# A nanobody against an archaeal MoaD/ThiS family protein

An arginine, long and positively charged, sits on the first strand of the target, a MoaD/ThiS family protein from a Thorarchaeota archaeon. Such a side chain can pair with an acid or offer its hydrocarbon stem for packing. The binder is a nanobody of 121 residues.

Target sequence: MSVTIILRGSIAVHVKLSRYDVEIGDDTILREVLQTLVGKFTEIQHFWSTPDLIDRDTLVLLNETDIGLTGGLDSKVSQGDIIIILPLVHGG

Starting nanobody: QVQLVESGGGLVQAGDSLRLSCAASGLTLSTYIMGWFRQAPGREREFVASIYRDKVLDYGTDSVKGRFAISRDNAKNTMYLQMNSLKPEDTAVYYCAAESILSPGEGYEYWGQGTQVTVSS

A model of the two together, with the target as the first chain:
Amino acid sequence: MSVTIILRGSIAVHVKLSRYDVEIGDDTILREVLQTLVGKFTEIQHFWSTPDLIDRDTLVLLNETDIGLTGGLDSKVSQGDIIIILPLVHGG
Amino acid sequence: QVQLVESGGGLVQAGDSLRLSCAASGLTLSTYIMGWFRQAPGREREFVASIYRDKVLDYGTDSVKGRFAISRDNAKNTMYLQMNSLKPEDTAVYYCAAESILSPGEGYEYWGQGTQVTVSS
Repeated sequence: MSVTIILRGSIAVHVKLSRYDVEIGDDTILREVLQTLVGKFTEIQHFWSTPDLIDRDTLVLLNETDIGLTGGLDSKVSQGDIIIILPLVHGG
Repeated sequence: QVQLVESGGGLVQAGDSLRLSCAASGLTLSTYIMGWFRQAPGREREFVASIYRDKVLDYGTDSVKGRFAISRDNAKNTMYLQMNSLKPEDTAVYYCAAESILSPGEGYEYWGQGTQVTVSS
């Protein structure tokens, strides 16, 4: 099972890929997905070392919904979910 | 059928302000990334600003970021670009555009016809 992470905006200029696939298990939450992202891809870790920094500095969407409406970093994720990370101008 | 129509351009003097409007029909602004672009004579089209829902995503340069403000009015289905402290180098045709949130970097799907902004010294 996996989810897709799409990076949009200015950060996409600084990374090698704009799309990342992250493997998930049953009962996976968004924090675990973002922890895998920053741990596995060194180009991402250069900008953010933790999921909390991503959530602070960006607008995170789960299936086009602001995660503030789905449980924040505790949002549950499922096979085929799309996570979009949109950096904000003021850094959050 | 999707249409984006820019308005509010014109001839102004350096230091003046203008507000551009982008009226949309056939789409709802909040479901797209909306952007402003400009093209000066002899130059490539360049990114100016973008917005998604109530969030400003980016500005093209530090000079624009300090002088221009992108916004929208959901009730009017209209996006705006407030341009302050205009300079002759801001002279360009300004375009609004829309793209799907799911299509990163593939390009904007819909474009307006453009509105001319001319800033004299």

Structures and outcomes alike are computed, not measured: each change in binding reflects how a structure prediction model rates that mutant's interface. Residues are numbered sequentially along each chain, without an antibody numbering scheme. All mutations are in the nanobody, and each mutant is compared with the baseline, the best design up to that point. The starting nanobody has no reliable predicted placement on the target.

## The CDR2 and CDR3 loops

The first mutant combines Y52T and R53G in CDR2 with L102I in CDR3, and it ranks worse. Two large side chains shrink and a leucine becomes β-branched. Neither design docks convincingly, so contacts cannot explain the decline.

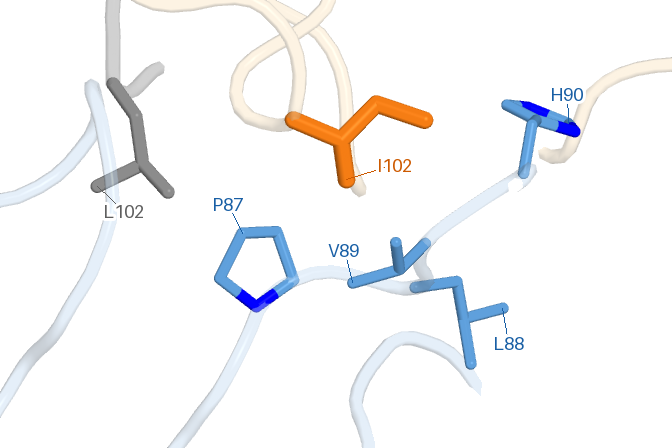
L102I near target Pro87, Leu88, Val89 and His90, with the old binder laid onto the new pose, the old side chain gray, the new one orange and target residues blue. Only one of the repeated predictions is pictured each time, with dashes for its possible hydrogen bonds; a bond that most other predictions lack is treated as absent in the text.

With V56F, S100D and L102T, predicted affinity decreases. The mutations add an aromatic ring to CDR2 and make CDR3 more polar, but the placement stays uncertain and none can be singled out. The starting sequence remains the baseline.

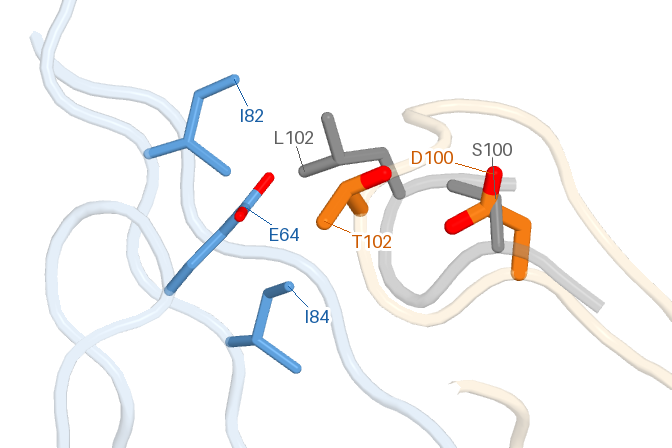
L102T and S100D with target Glu64, Ile82 and Ile84.

Y52F alone comes out ahead in the prediction and becomes the baseline. The nanobody now has a defined pose, with its Phe52 against target Leu59, Leu61 and Leu86. Removing the hydroxyl plausibly makes the ring easier to settle among these leucines, at least with the surrounding loops as they stand.

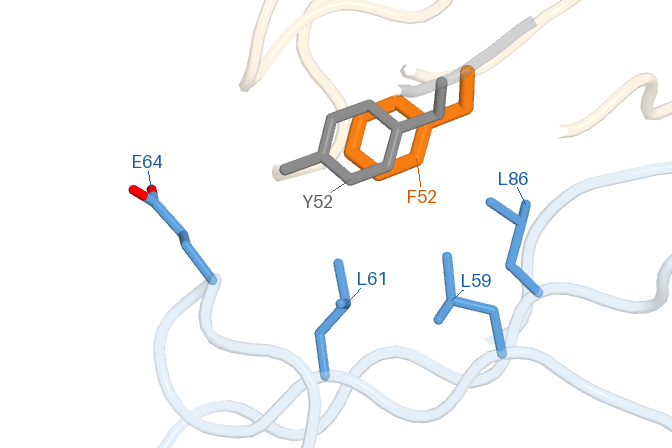
Y52F with target Leu59, Leu61, Glu64 and Leu86.

R53Q scores below this baseline and is dropped. The nanobody's Arg53 donates a hydrogen bond to the backbone of target Glu64, whereas with glutamine the pose becomes uncertain again. Arginine's reach and charge may help hold this arrangement beside an acidic loop.

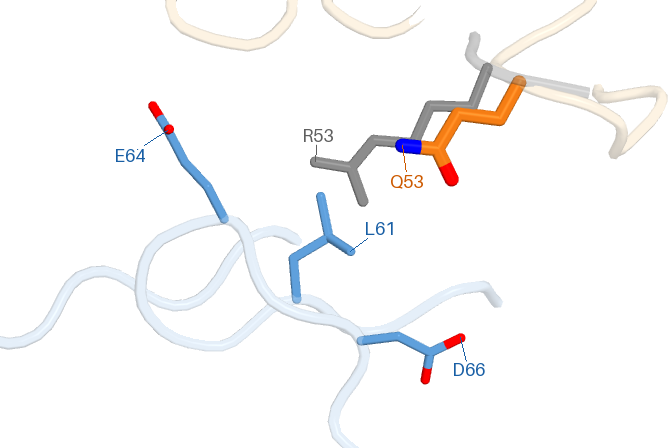
R53Q with target Leu61, Glu64 and Asp66.

## Around target Arg8

E99D leaves predicted affinity essentially unchanged. Glutamate and aspartate at this CDR3 position both form a salt bridge with target Arg8, so the pairing appears to tolerate a shorter acid. The baseline keeps Glu99.

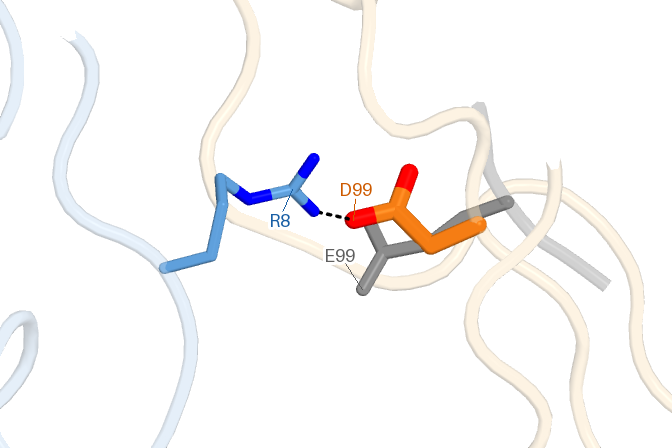
E99D with target Arg8.

S103A also ranks level and is not retained. The nanobody's Ser103 makes a backbone hydrogen bond with target Arg8, while alanine only grazes that residue. The bond seems to contribute little.

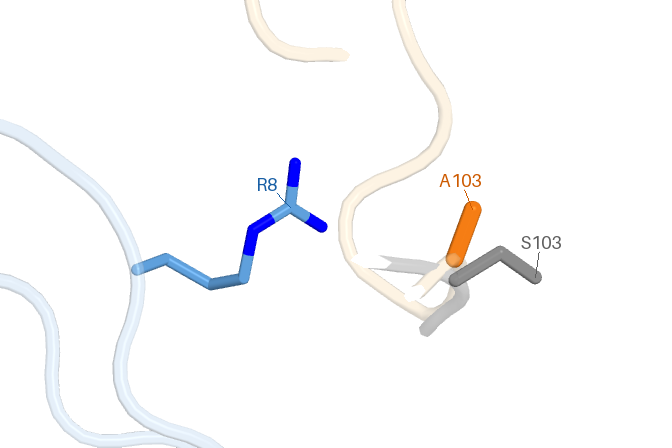
S103A with target Arg8.

## Target Ser10, the leucine patch and the C-terminal stretch

Together, F52Y, D58E and S100G rank far better, and all three enter the baseline. In CDR2, Asp58 merely brushes target Ser10 and Val89. Glu58, one methylene longer, hydrogen-bonds to both the side chain and backbone of target Ser10 and rests against Pro87. The restored Tyr52 covers target Leu61 and Leu86 but not Leu59, and Gly100 keeps serine's backbone hydrogen bond with target Arg8.

Elsewhere, the nanobody's Lys55 reaches target Leu59, its Ile101 meets target Leu61, and its Leu57 forms a main-chain hydrogen bond with target Leu88, while Ser103 loses its bond to target Arg8. Glutamate's extra reach is an attractive explanation for the gain, though the mutations are not separated. The tyrosine hydroxyl is evidently acceptable in this setting.

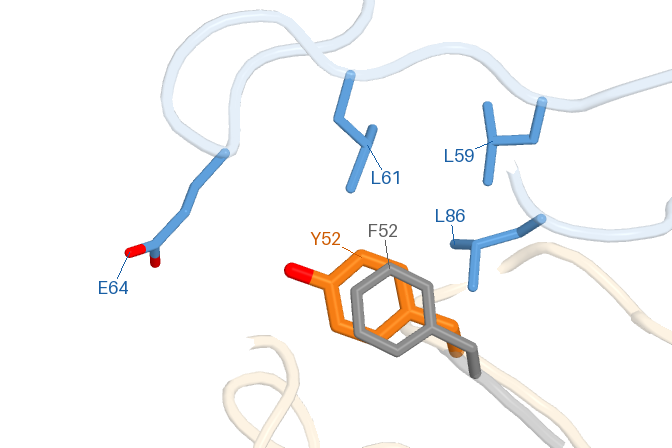
F52Y with target Leu59, Leu61, Glu64 and Leu86.

Pairing E58D with P104V makes predicted affinity decrease sharply. Asp58 loses the hydrogen bonds to target Ser10 and the packing on Pro87. The nanobody's Leu57 also loses its main-chain bond to target Leu88, and Tyr52 replaces Lys55 against target Leu59. Val104 touches target Ile6 just as proline does. This points toward the shortened acid, although losing proline's rigidity could contribute. The baseline stands.

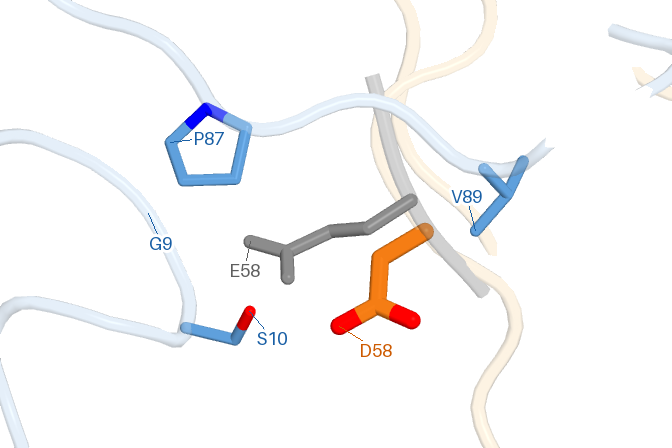
E58D with target Gly9, Ser10, Pro87 and Val89.

I33Y, in CDR1, falls far behind in the prediction and is discarded. Isoleucine lies lightly against target Arg8 and Leu86, and tyrosine packs more fully on Leu86. The nanobody's Glu58 adds packing on target Ser10 and its Ser103 regains the bond to target Arg8, while Pro104 leaves target Ile6. These contacts do not readily explain so large a loss; the bulky ring may disturb how the loops sit.

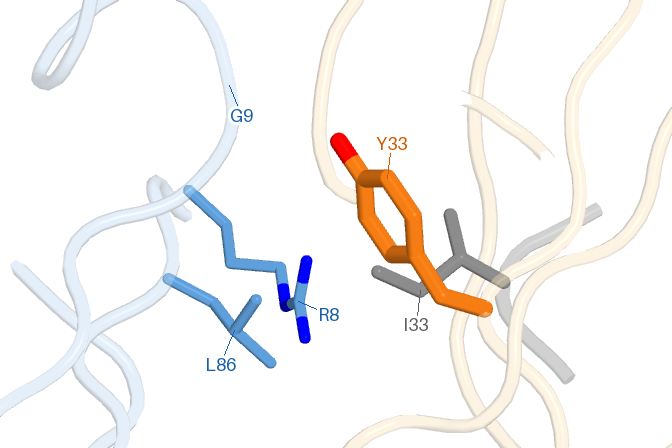
I33Y with target Arg8, Gly9 and Leu86.

K55Y scores about the same as the baseline, which keeps lysine. Both side chains lie on target Leu59 and Leu88. Tyrosine also contacts and hydrogen-bonds to target Asp66, and the nanobody's Ile33 settles against target Arg8. Additional contacts need not improve a prediction, perhaps because a hydrogen bond near solvent largely replaces one to water.

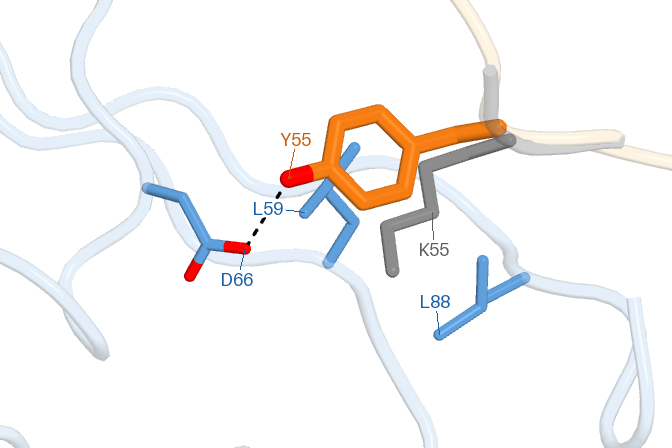
K55Y with target Leu59, Asp66 and Leu88.

## Where CDR3 and CDR2 meet the target

The double mutant Y59E and E99W ranks alongside the baseline and is set aside. The nanobody's residue 59 stays against target Val89. Trp99 exchanges the salt bridge for packing on target Arg8, Gly9 and Ala12. The nanobody's Ile33 gains contact with target Arg8 and Leu86, and its Tyr52 with target Leu59. Meanwhile Val56 loses its packing and main-chain bond to target Val89, and Leu57 its bond to target Leu88. New packing may offset these losses; in any case, the salt bridge is not indispensable.

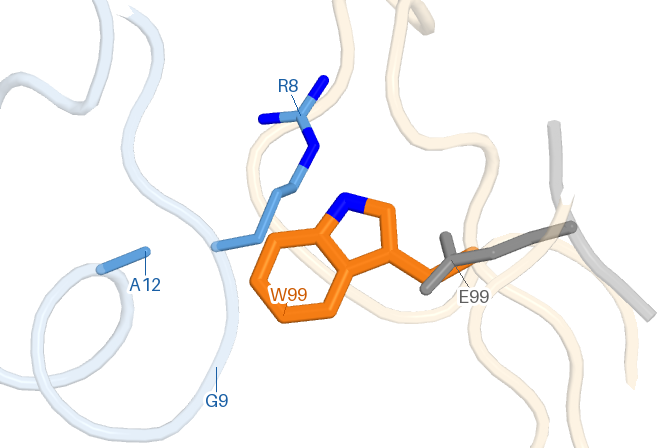
E99W with target Arg8, Gly9 and Ala12.

G100R with P104D makes no appreciable difference to predicted affinity, and neither is kept. Arg100 only skims target Arg8, without glycine's backbone hydrogen bond, and Asp104 finds no lasting partner where proline touches target Ile6. Both contacts appear dispensable. This tolerance at 104 adds weight to E58D as the cause of the earlier drop, though valine and aspartate need not behave alike.

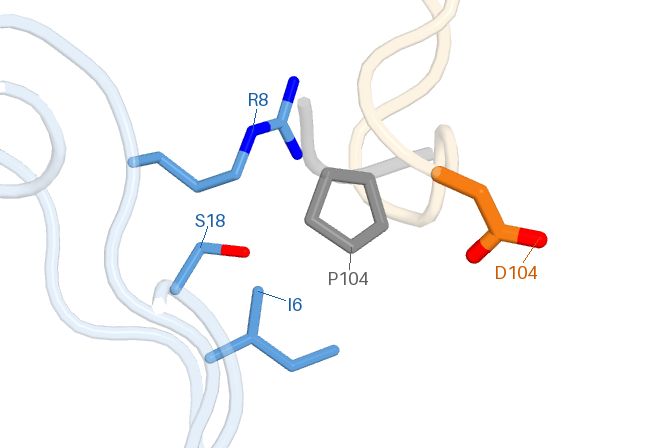
P104D with target Ile6, Arg8 and Ser18.

K55H, G100E and S103E together finish even in the prediction, leaving the baseline as it is. His55 covers target Leu59 and Leu88 as lysine does. Glu100 retains the backbone bond to target Arg8, and Glu103, like serine, hardly meets that residue. The nanobody's Ile101 loses contact with target Leu61. Neither new acid forms a salt bridge, which suggests that proximity to the arginine is not enough.

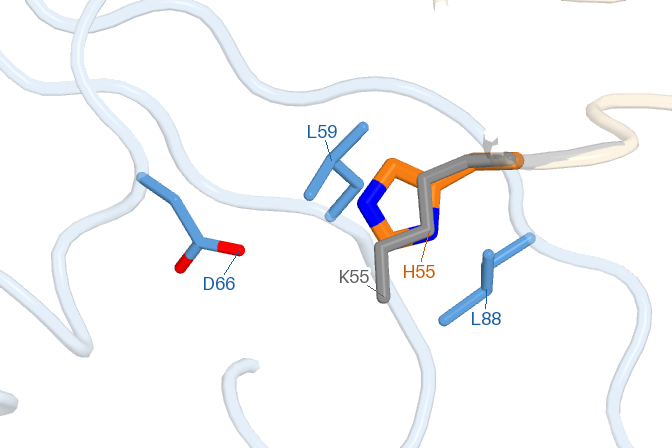
K55H with target Leu59, Asp66 and Leu88.

V56I ranks neither better nor worse, so valine stays. Both residues pack against target Val89 and share a main-chain hydrogen bond with it. That bond needs no particular side-chain atom, and the extra carbon seems to add nothing.

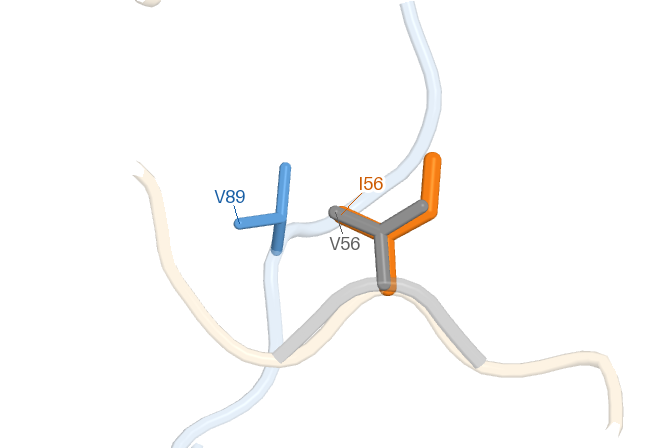
V56I with target Val89.

With I101L and G105E, predicted affinity increases, and the pair joins the baseline. Leu101 preserves isoleucine's backbone bond to target Arg8 and its packing on target Leu61, Glu64, Ile84 and Leu86. Gly105 has no persistent partner, but Glu105 forms a salt bridge with target Arg19. The nanobody's Ile33 also gains contact with target Arg8, and its Pro104 with target Ser18. The new charge pair is the likelier source of the gain, although leucine's shape may help.

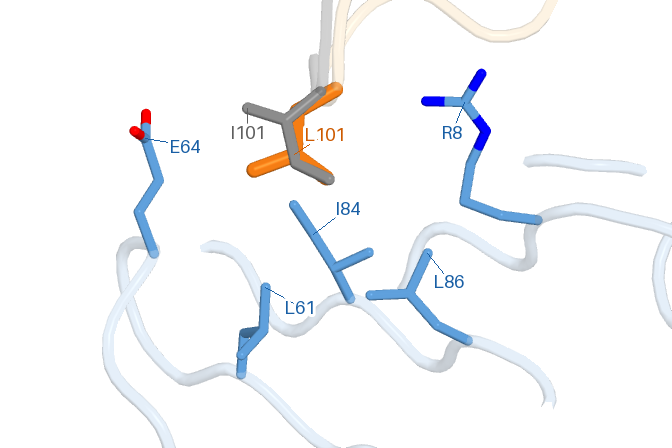
I101L with target Arg8, Leu61, Glu64, Ile84 and Leu86.

The combination of L57Y, Y59K and L101K scores far below the baseline and is rejected. In the baseline, Leu57 lies on target Leu86 and Pro87 and bonds to the Leu88 backbone, Tyr59 covers target Val89, and Leu101 occupies the largely hydrophobic patch around target Ile84. The mutant has no dependable pose at all. Burying a lysine at 101 would probably be costly, but the larger ring at 57 or the charge at 59 could share the blame.

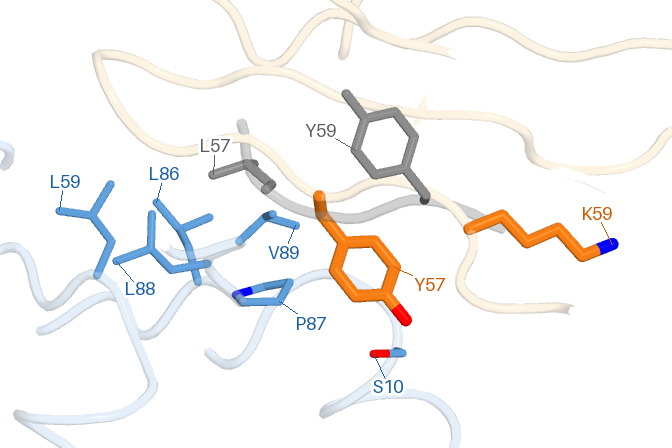
L57Y and Y59K with target Ser10, Leu59, Leu86, Pro87, Leu88 and Val89, the mutant laid onto the earlier design's pose.

## The assembled interface

The best design differs from the start by D58E, S100G, I101L and G105E, with residue 52 back at tyrosine. It ranks far better than the starting nanobody, and its interface is predicted with moderate confidence.

Best design: QVQLVESGGGLVQAGDSLRLSCAASGLTLSTYIMGWFRQAPGREREFVASIYRDKVLEYGTDSVKGRFAISRDNAKNTMYLQMNSLKPEDTAVYYCAAEGLLSPEEGYEYWGQGTQVTVSS

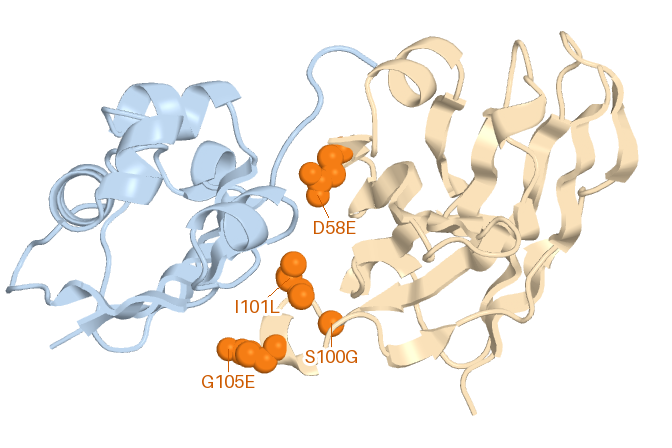
The whole final complex, with the target pale blue, the binder pale orange and the side chains that differ from the start as orange spheres.

The predictions favor a CDR2 that runs along the target's C-terminal stretch, with the nanobody's Val56 and Leu57 making main-chain bonds to target Val89 and Leu88. They favor an acid long enough to reach target Ser10, glutamate at 58, and an aromatic ring at 52 beside target Leu61. In CDR3, they favor aliphatic side chains at 101 and 102 against the patch around target Ile84, and a glutamate at 105 facing target Arg19.

Target Arg8 accepts either an acid or a tryptophan from nanobody position 99, and positions 55, 100 and 103 tolerate varied chemistry. The single mutations to avoid are tyrosine at 33 and, at least in the Phe52 setting, glutamine in place of Arg53. On the weaker evidence of combined mutations, the predictions also argue against shortening Glu58, enlarging Leu57 or placing lysine at 59 or 101.